Scientist: The target is a carrier domain-containing protein from Micromonosporaceae: MNTVDATRANAESSLEQLVREIGRIPATDTTFGPHSELFDSGYIDSLGIVALTTYIEQQFGVAFTEEQLFDPRFVTVAGIAQIVATGAPSGPHRNRRE

The starting nanobody, numbered sequentially along its chain, is: EVQLVESGGGLVQAGGSLRLSCAASGSISNVLVMGWYRQAPGKQRVVVASITSRGTTYYSNSVKGRFTISRDNAKNTVYLQMNSLKPEDTAVYYCWLLLWSLESYWGQGTQVTVSS

In silico complex, binder last:
Amino acid sequence: MNTVDATRANAESSLEQLVREIGRIPATDTTFGPHSELFDSGYIDSLGIVALTTYIEQQFGVAFTEEQLFDPRFVTVAGIAQIVATGAPSGPHRNRRE
Amino acid sequence: EVQLVESGGGLVQAGGSLRLSCAASGSISNVLVMGWYRQAPGKQRVVVASITSRGTTYYSNSVKGRFTISRDNAKNTVYLQMNSLKPEDTAVYYCWLLLWSLESYWGQGTQVTVSS
Repeated sequence: MNTVDATRANAESSLEQLVREIGRIPATDTTFGPHSELFDSGYIDSLGIVALTTYIEQQFGVAFTEEQLFDPRFVTVAGIAQIVATGAPSGPHRNRRE
Repeated sequence: EVQLVESGGGLVQAGGSLRLSCAASGSISNVLVMGWYRQAPGKQRVVVASITSRGTTYYSNSVKGRFTISRDNAKNTVYLQMNSLKPEDTAVYYCWLLLWSLESYWGQGTQVTVSS
């Protein structure tokens, strides 16, 4: 398994946890997963978008451009994780990694 | 293990002002976003305003220009200044925060009632 695959899997896990927390999706909800649509379903509101983009920038070092916010992959946890893994610079941004 | 204590709610006439405060106890050095939701009787809890760790603010369309969110990082406190209050603003207001650990916390809620 290469570094890109590990980054994608880690991002997917972290982003799913974030989305479940913001959207108040219980751990027992089996209808939600990494391929669930986030916005038309009502899981993520406008605050959720702010939280997602802020988290991604700080944790993975990926600043979202207007183009990336309109990327069709910016619809599911798996799609966002793919954007993060393919666009991430070297070294993540985390407060506890100072 | 962060506890949120809300204050500043109450009864006010339309056109009046209130300032809500939400003080966090315990460590919040790792805050990603803080904000306010409200829940009117018989309705779903909705976003009012939020502020990120970088100081970027968001407001729902119904409160833009009337409400101002701010934070005092030294006191781990978020504020909601509510001006030009309308009966439609009547709700229980909840403070909410999300840590970088991806844990969130809710306040107990404070009632705001705006009479016509």

Colleague: All structures and effects on binding here are computed estimates, untested by experiment.

Scientist: What does S53H, in the binder's CDR2, do?

Colleague: It is predicted to be helpful. Serine only grazes the target's T54 and Q58, and so does the larger histidine, so the contacts don't explain the gain. H53 joins the parent sequence, the best design so far, on which each step builds.

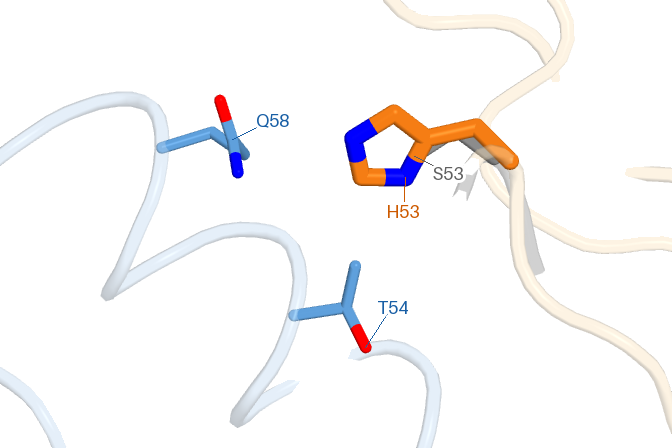
S53H near the target's T54 and Q58, with the old side chain gray, the new one orange and target residues blue. Each close-up shows one of several predicted models, with close polar atoms joined by dashes; the description keeps to bonds found in a majority of the models.

Scientist: What about L32V/W96F, in CDR1 and CDR3?

Colleague: The modelled interface deteriorates sharply, and the binder has no reliable placement. In the parent, L32 rests against the target's A51, T54 and Y55, while W96 covers the target's L47. Both replacements are hydrophobic but smaller, so they may leave gaps, though this step can't say which matters. Neither is kept.

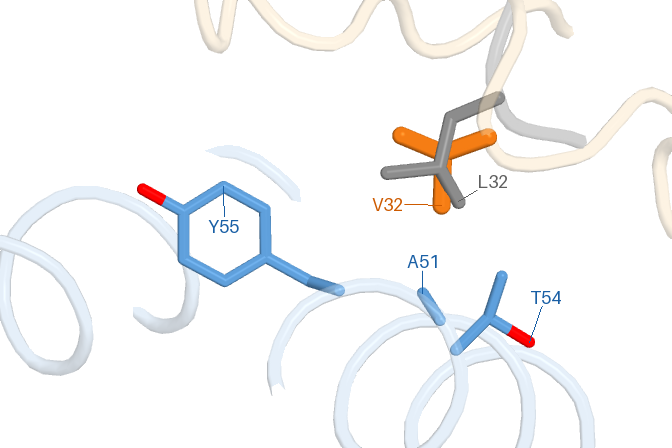
L32V with the target's A51, T54 and Y55.

Scientist: And L32N/R54F, which pairs CDR1 with CDR2?

Colleague: That is predicted to be very harmful, with no dependable model of the complex. Asparagine puts a polar amide where leucine meets the target's A51, T54 and Y55. Phenylalanine removes a positive charge that lies at the fringe of the target's E57 and Q58. Either could contribute, and the parent stays.

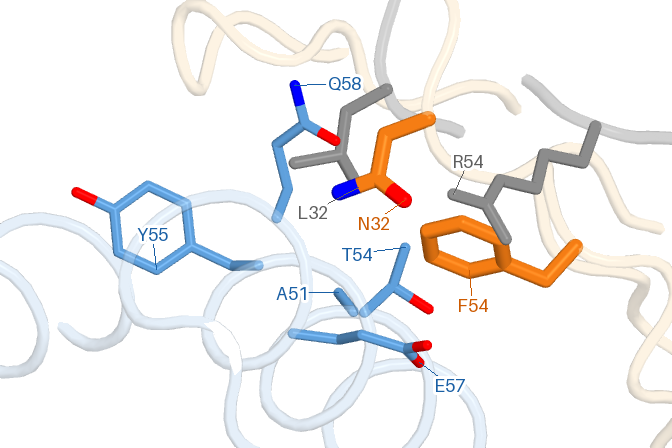
L32N/R54F with the target's A51, T54, Y55, E57 and Q58.

Scientist: How does V33W/H53L fare?

Colleague: The modelled interface deteriorates badly, leaving the docking uncertain. The binder's V33, in CDR1, sits against the target's L47 and A51, where tryptophan may be too bulky. Leucine also replaces the histidine that skims the target's T54 and Q58, so the blame can't be assigned. Both are dropped.

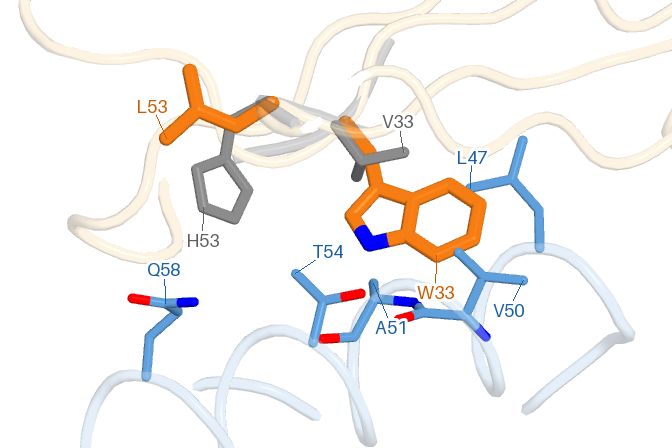
V33W/H53L laid onto the earlier design's pose, with the target's L47, V50, A51, T54 and Q58.

Scientist: In CDR3, what comes of W100N/S104K?

Colleague: The pair is predicted to be strongly harmful, and no convincing arrangement emerges. The parent's W100 lies against the target's Y55 and Q58. Its S104 nestles against the target's E21, hydrogen bonding through both backbone and side chain. Lysine complements glutamate in charge but may not fit that close geometry. The effects can't be separated, and the parent is unchanged.

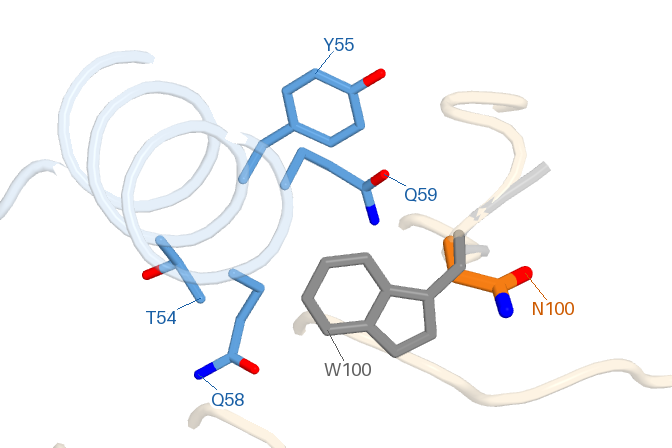
W100N laid onto the earlier design's pose, with the target's T54, Y55, Q58 and Q59.

Scientist: And W100Q by itself?

Colleague: The modelled interface improves. Glutamine gives up tryptophan's contact with the target's Y55, but still touches Q58 and now hydrogen bonds to it. An amide that can both donate and accept plausibly suits this polar neighbor. The binder's V33 also shifts from the target's L47 to T54, which the binder's T52 now reaches too. Q100 is carried forward.

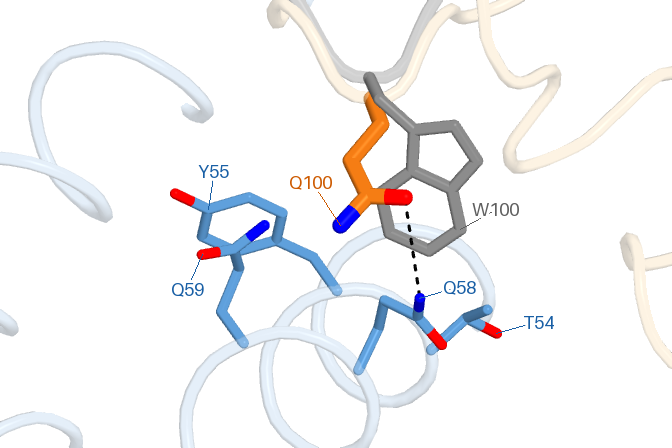
W100Q with the target's T54, Y55, Q58 and Q59.

Scientist: What happens with L102K/S104R, also in CDR3?

Colleague: A large deterioration is predicted, with no trustworthy binding position. The binder's L102 covers the target's Q17, L18 and Y55, a largely nonpolar patch where a charge could be costly. Arginine replaces the small serine bonded to the target's E21. Both are plausible causes, and neither mutation is retained.

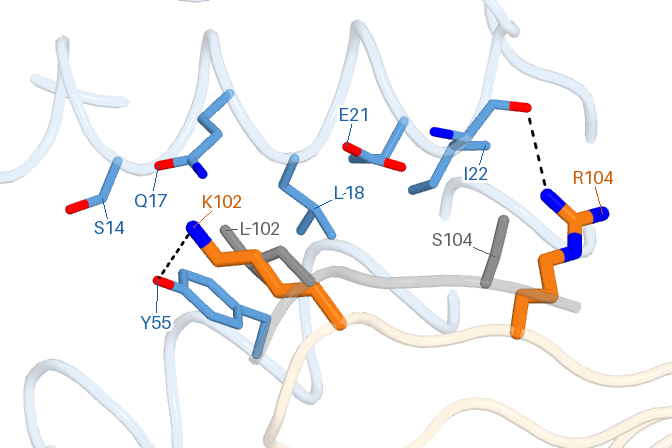
L102K/S104R with the target's S14, Q17, L18, E21, I22 and Y55.

Scientist: What does L32H do alone?

Colleague: It is predicted to be very harmful, and the complex can't be modelled with confidence. Leucine in this parent leans on the target's T54 and Y55. Histidine is flatter and more polar, so the site probably prefers an aliphatic side chain. L32 stays.

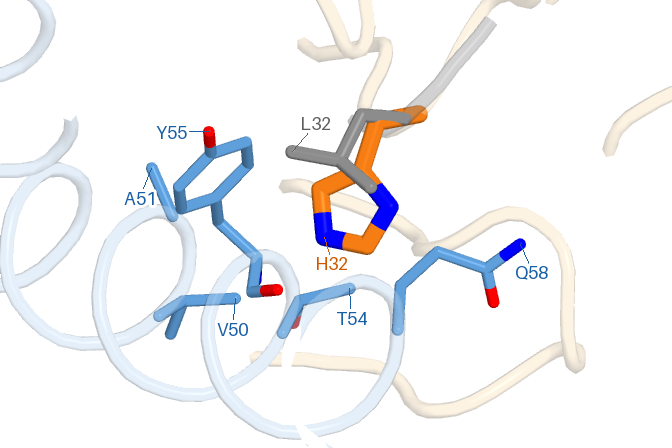
L32H laid onto the earlier design's pose, with the target's V50, A51, T54, Y55 and Q58.

Scientist: How about L102P/E103K in CDR3?

Colleague: Together they are predicted to be helpful. Proline keeps leucine's contacts with the target's Q17, L18 and Y55, and may stiffen the loop. Position 103 only brushes the target's E21 before and after, though losing the glutamate could ease repulsion. The binder's L98 gains contact with the target's A51 as V33 loses it. Neither mutation can take sole credit, and both enter the parent sequence.

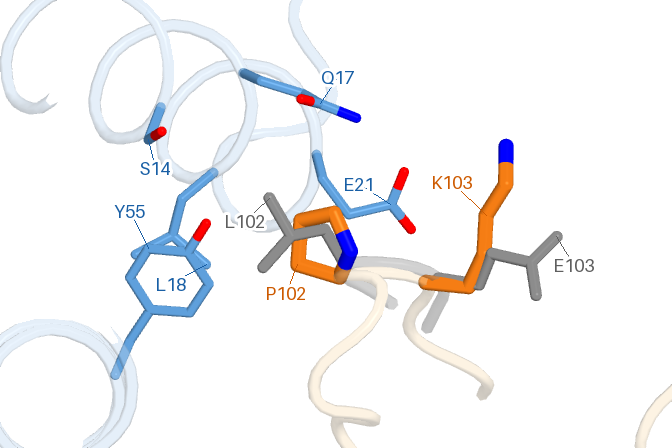
L102P/E103K with the target's S14, Q17, L18, E21 and Y55.

Scientist: What if that proline then changes, as P102N?

Colleague: The modelled interface deteriorates. Asparagine still meets the target's L18 and Y55 but no longer reaches Q17. A likely cost is placing a polar amide against leucine and an aromatic ring, which do little to replace the water it sheds. Proline remains.

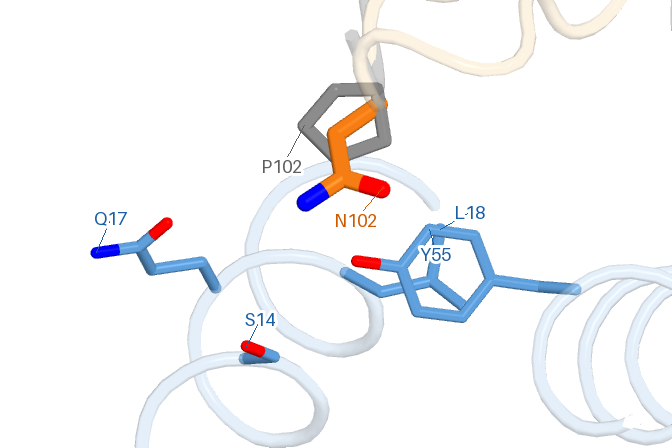
P102N with the target's S14, Q17, L18 and Y55.

Scientist: And L32V on its own?

Colleague: It is predicted to be harmless, with no clear gain. Leucine here touches the target's Y55 and Q58, whereas valine touches T54 and Y55. The binder's V31 gains a backbone hydrogen bond to the target's Q58, while H53 loses the bond it has to Q58 in this parent. V33 moves from the target's T54 to L47 and A51, and P102 leaves Y55. These trades seem to cancel, so L32 stays. That casts suspicion on W96F in the earlier pair, although the parent was different.

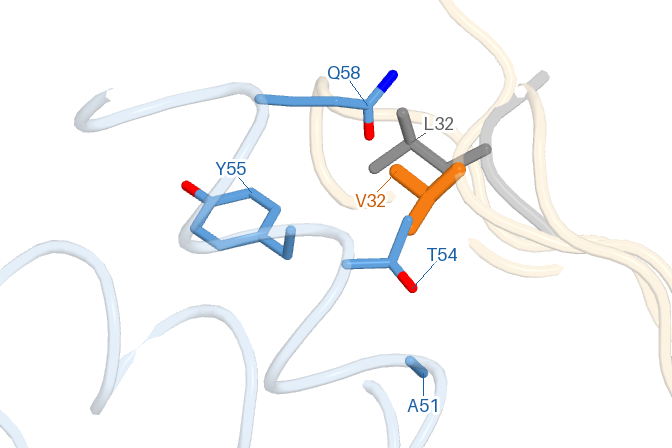
L32V with the target's A51, T54, Y55 and Q58.

Scientist: What is the effect of K103T?

Colleague: The modelled interface is essentially unchanged. Threonine, like lysine, makes only glancing contact with the target's E21. A positive charge therefore seems unnecessary here, and the earlier gain may owe more to proline or to removing glutamate. The parent keeps K103.

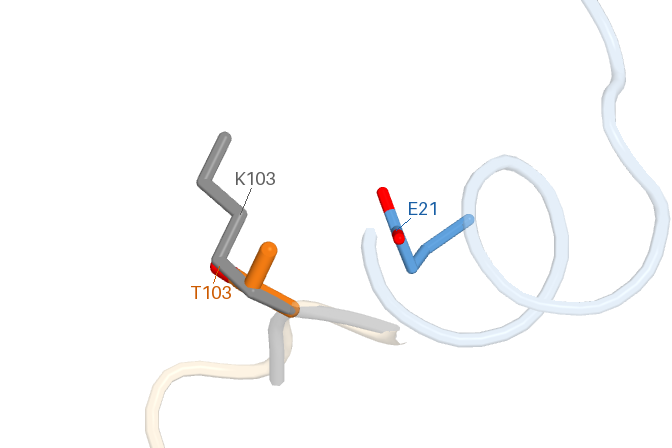
K103T with the target's E21.

Scientist: What about S50K/S104E, in CDR2 and CDR3?

Colleague: This step is predicted to be severely harmful, with the binder's placement unresolved. Its small S50 sits against the target's L47, an awkward neighbor for a long, charged lysine. Glutamate at 104 would face the target's E21 with the same charge. Either might disrupt binding, and both are discarded.

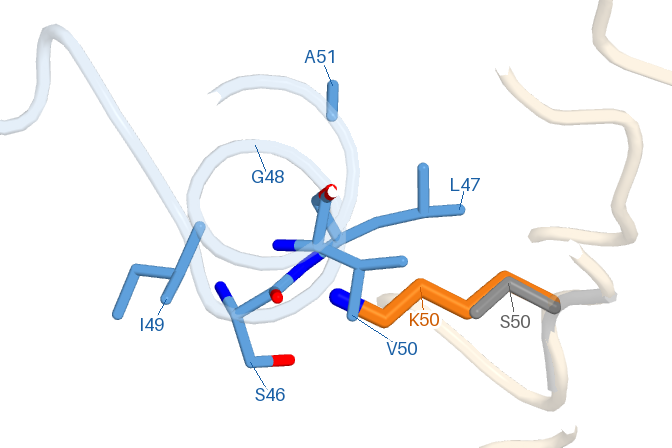
S50K laid onto the earlier design's pose, with the target's S46, L47, G48, I49, V50 and A51.

Scientist: How does L32F turn out?

Colleague: The modelled interface deteriorates greatly. Phenylalanine contacts the target's Y55 and Q58 just as leucine does, but CDR3 loses ground: L98 leaves the target's A51, Q100 leaves Q58 and P102 leaves Y55. The ring may be wedging that loop away. With histidine also faring poorly and valine tolerated, shape seems to matter as well as hydrophobicity. Leucine is retained.

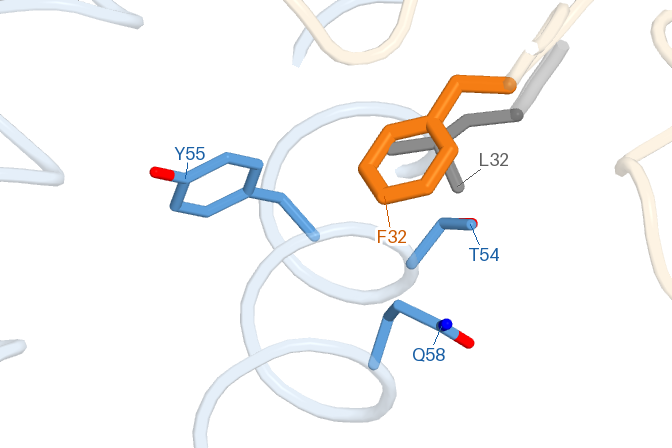
L32F with the target's T54, Y55 and Q58.

Scientist: And T52I in CDR2?

Colleague: That mutation is predicted to be harmless but no better. Both residues branch close to the backbone and rest on the target's T54, so the hydroxyl appears dispensable. The binder's Q100 loses its packing against the target's Q58 without an evident net cost. T52 stays.

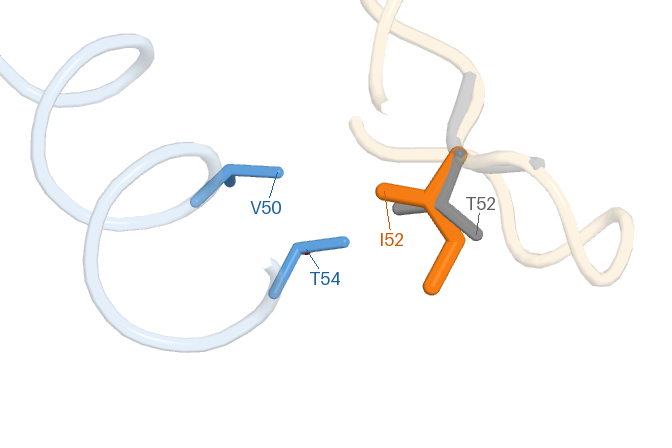
T52I with the target's V50 and T54.

Scientist: What does S50M/S104K give?

Colleague: The modelled interface deteriorates drastically, and no credible complex is found. Methionine would suit the target's L47 chemically, but may need more room than serine leaves. Lysine again replaces the hydroxyl bonded to the target's E21. Every step that changes the binder's S104 fares very poorly, though always alongside another mutation. Both serines remain.

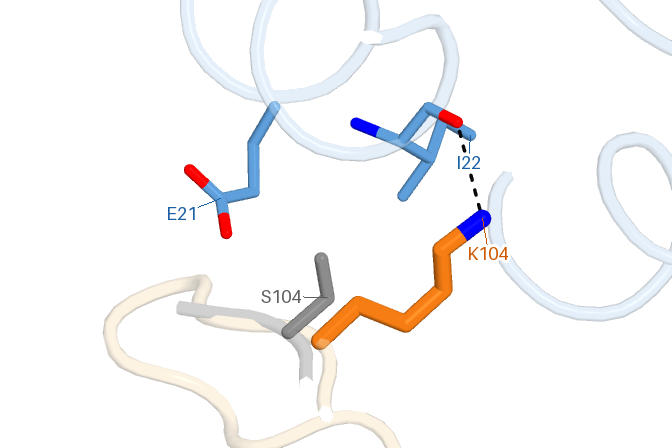
S104K with the target's E21 and I22.

Scientist: And the combination L32F/P102K?

Colleague: It is predicted to be highly harmful, leaving the binding mode uncertain. Phenylalanine, replacing leucine beside the target's Y55 and Q58, is already very costly alone. Lysine brings a charge to proline's spot on the target's Q17, L18 and Y55, but its share can't be judged. The parent stands.

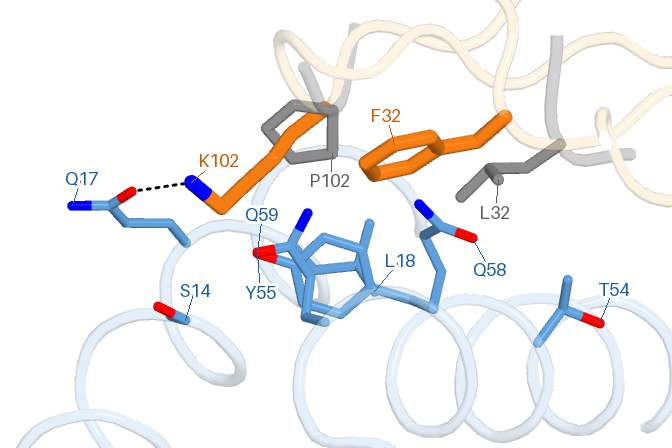
L32F/P102K with the target's S14, Q17, L18, T54, Y55, Q58 and Q59.

Scientist: What follows from R54K in CDR2?

Colleague: The modelled interface holds steady. Arginine forms a salt bridge with the target's E57 in this parent, and lysine does the same. Either long, positive side chain seems to serve, and R54 is kept.

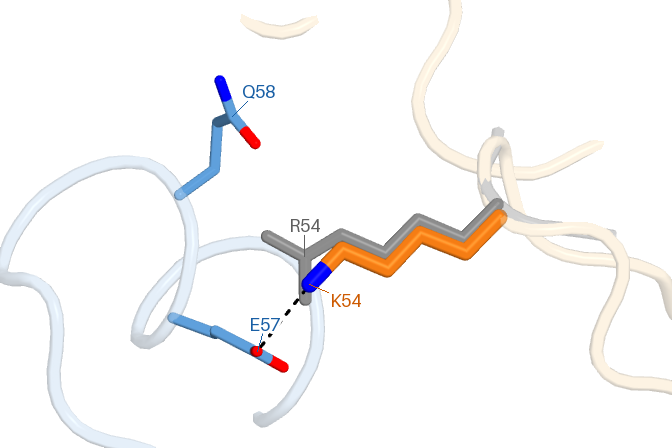
R54K with the target's E57 and Q58.

Scientist: What about P102A?

Colleague: It is predicted to be harmless, without improving on the parent. Proline sits against the target's Q17, L18 and Y55, while alanine only skims L18, E21 and Y55. The reduced contact doesn't explain the even result. Since asparagine does worse, avoiding a polar group may matter more than filling the patch or stiffening the loop. P102 stays.

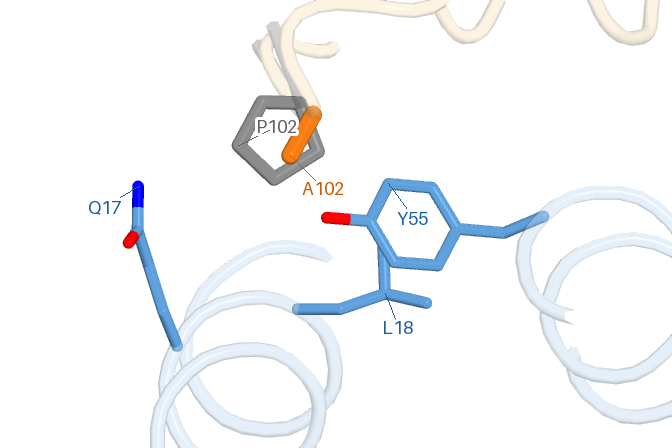
P102A with the target's Q17, L18 and Y55.

Scientist: Which design comes out best overall?

Colleague: The one carrying S53H/W100Q/L102P/E103K, which is predicted to be far better than the start and has a confidently modelled interface.

Its sequence is: EVQLVESGGGLVQAGGSLRLSCAASGSISNVLVMGWYRQAPGKQRVVVASITHRGTTYYSNSVKGRFTISRDNAKNTVYLQMNSLKPEDTAVYYCWLLLQSPKSYWGQGTQVTVSS

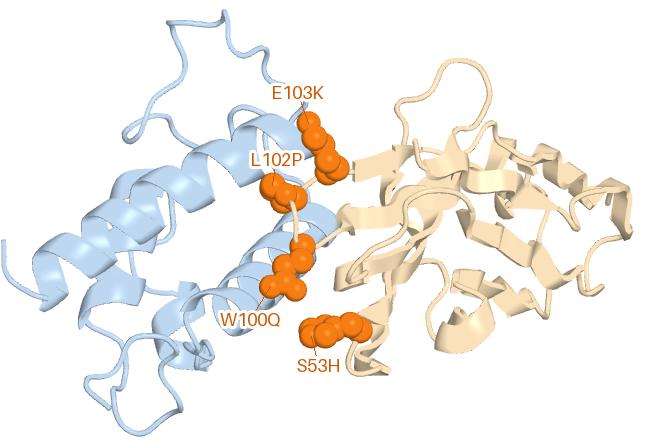
The whole final complex, with the target pale blue, the binder pale orange and side chains that differ from the start as orange spheres.

Scientist: So what does this target want from a binder?

Colleague: The predictions favor close, mostly nonpolar coverage of its helices, with polar partners around the edge. The target's L47 is surrounded by the binder's framework residues Y37 and V47, along with S50 and W96, and Y37 also hydrogen bonds to the target's D45. The binder's V33 and Y58 cover the target's V50, while L98 meets L18 and A51. Those binder residues are never changed singly, so their individual importance is inferred.

Beside the target's Y55, the predictions favor leucine or valine at binder position 32, and proline or alanine over asparagine at 102. Near the target's Q58 they favor histidine at 53 and glutamine at 100, although in the final model H53 makes the hydrogen bond and Q100 simply packs. Arginine or lysine at 54 pairs with the target's E57, and serine at 104 hydrogen bonds to its E21. Binder positions 52 and 103 allow some variation.

The clearest things to avoid are aromatic rings at 32 and a polar amide at 102. Judging only from paired mutations, the predictions also caution against enlarging the binder's V33 or S50, shrinking W96, or replacing S104 with a long, charged side chain, even one that complements the target's charge.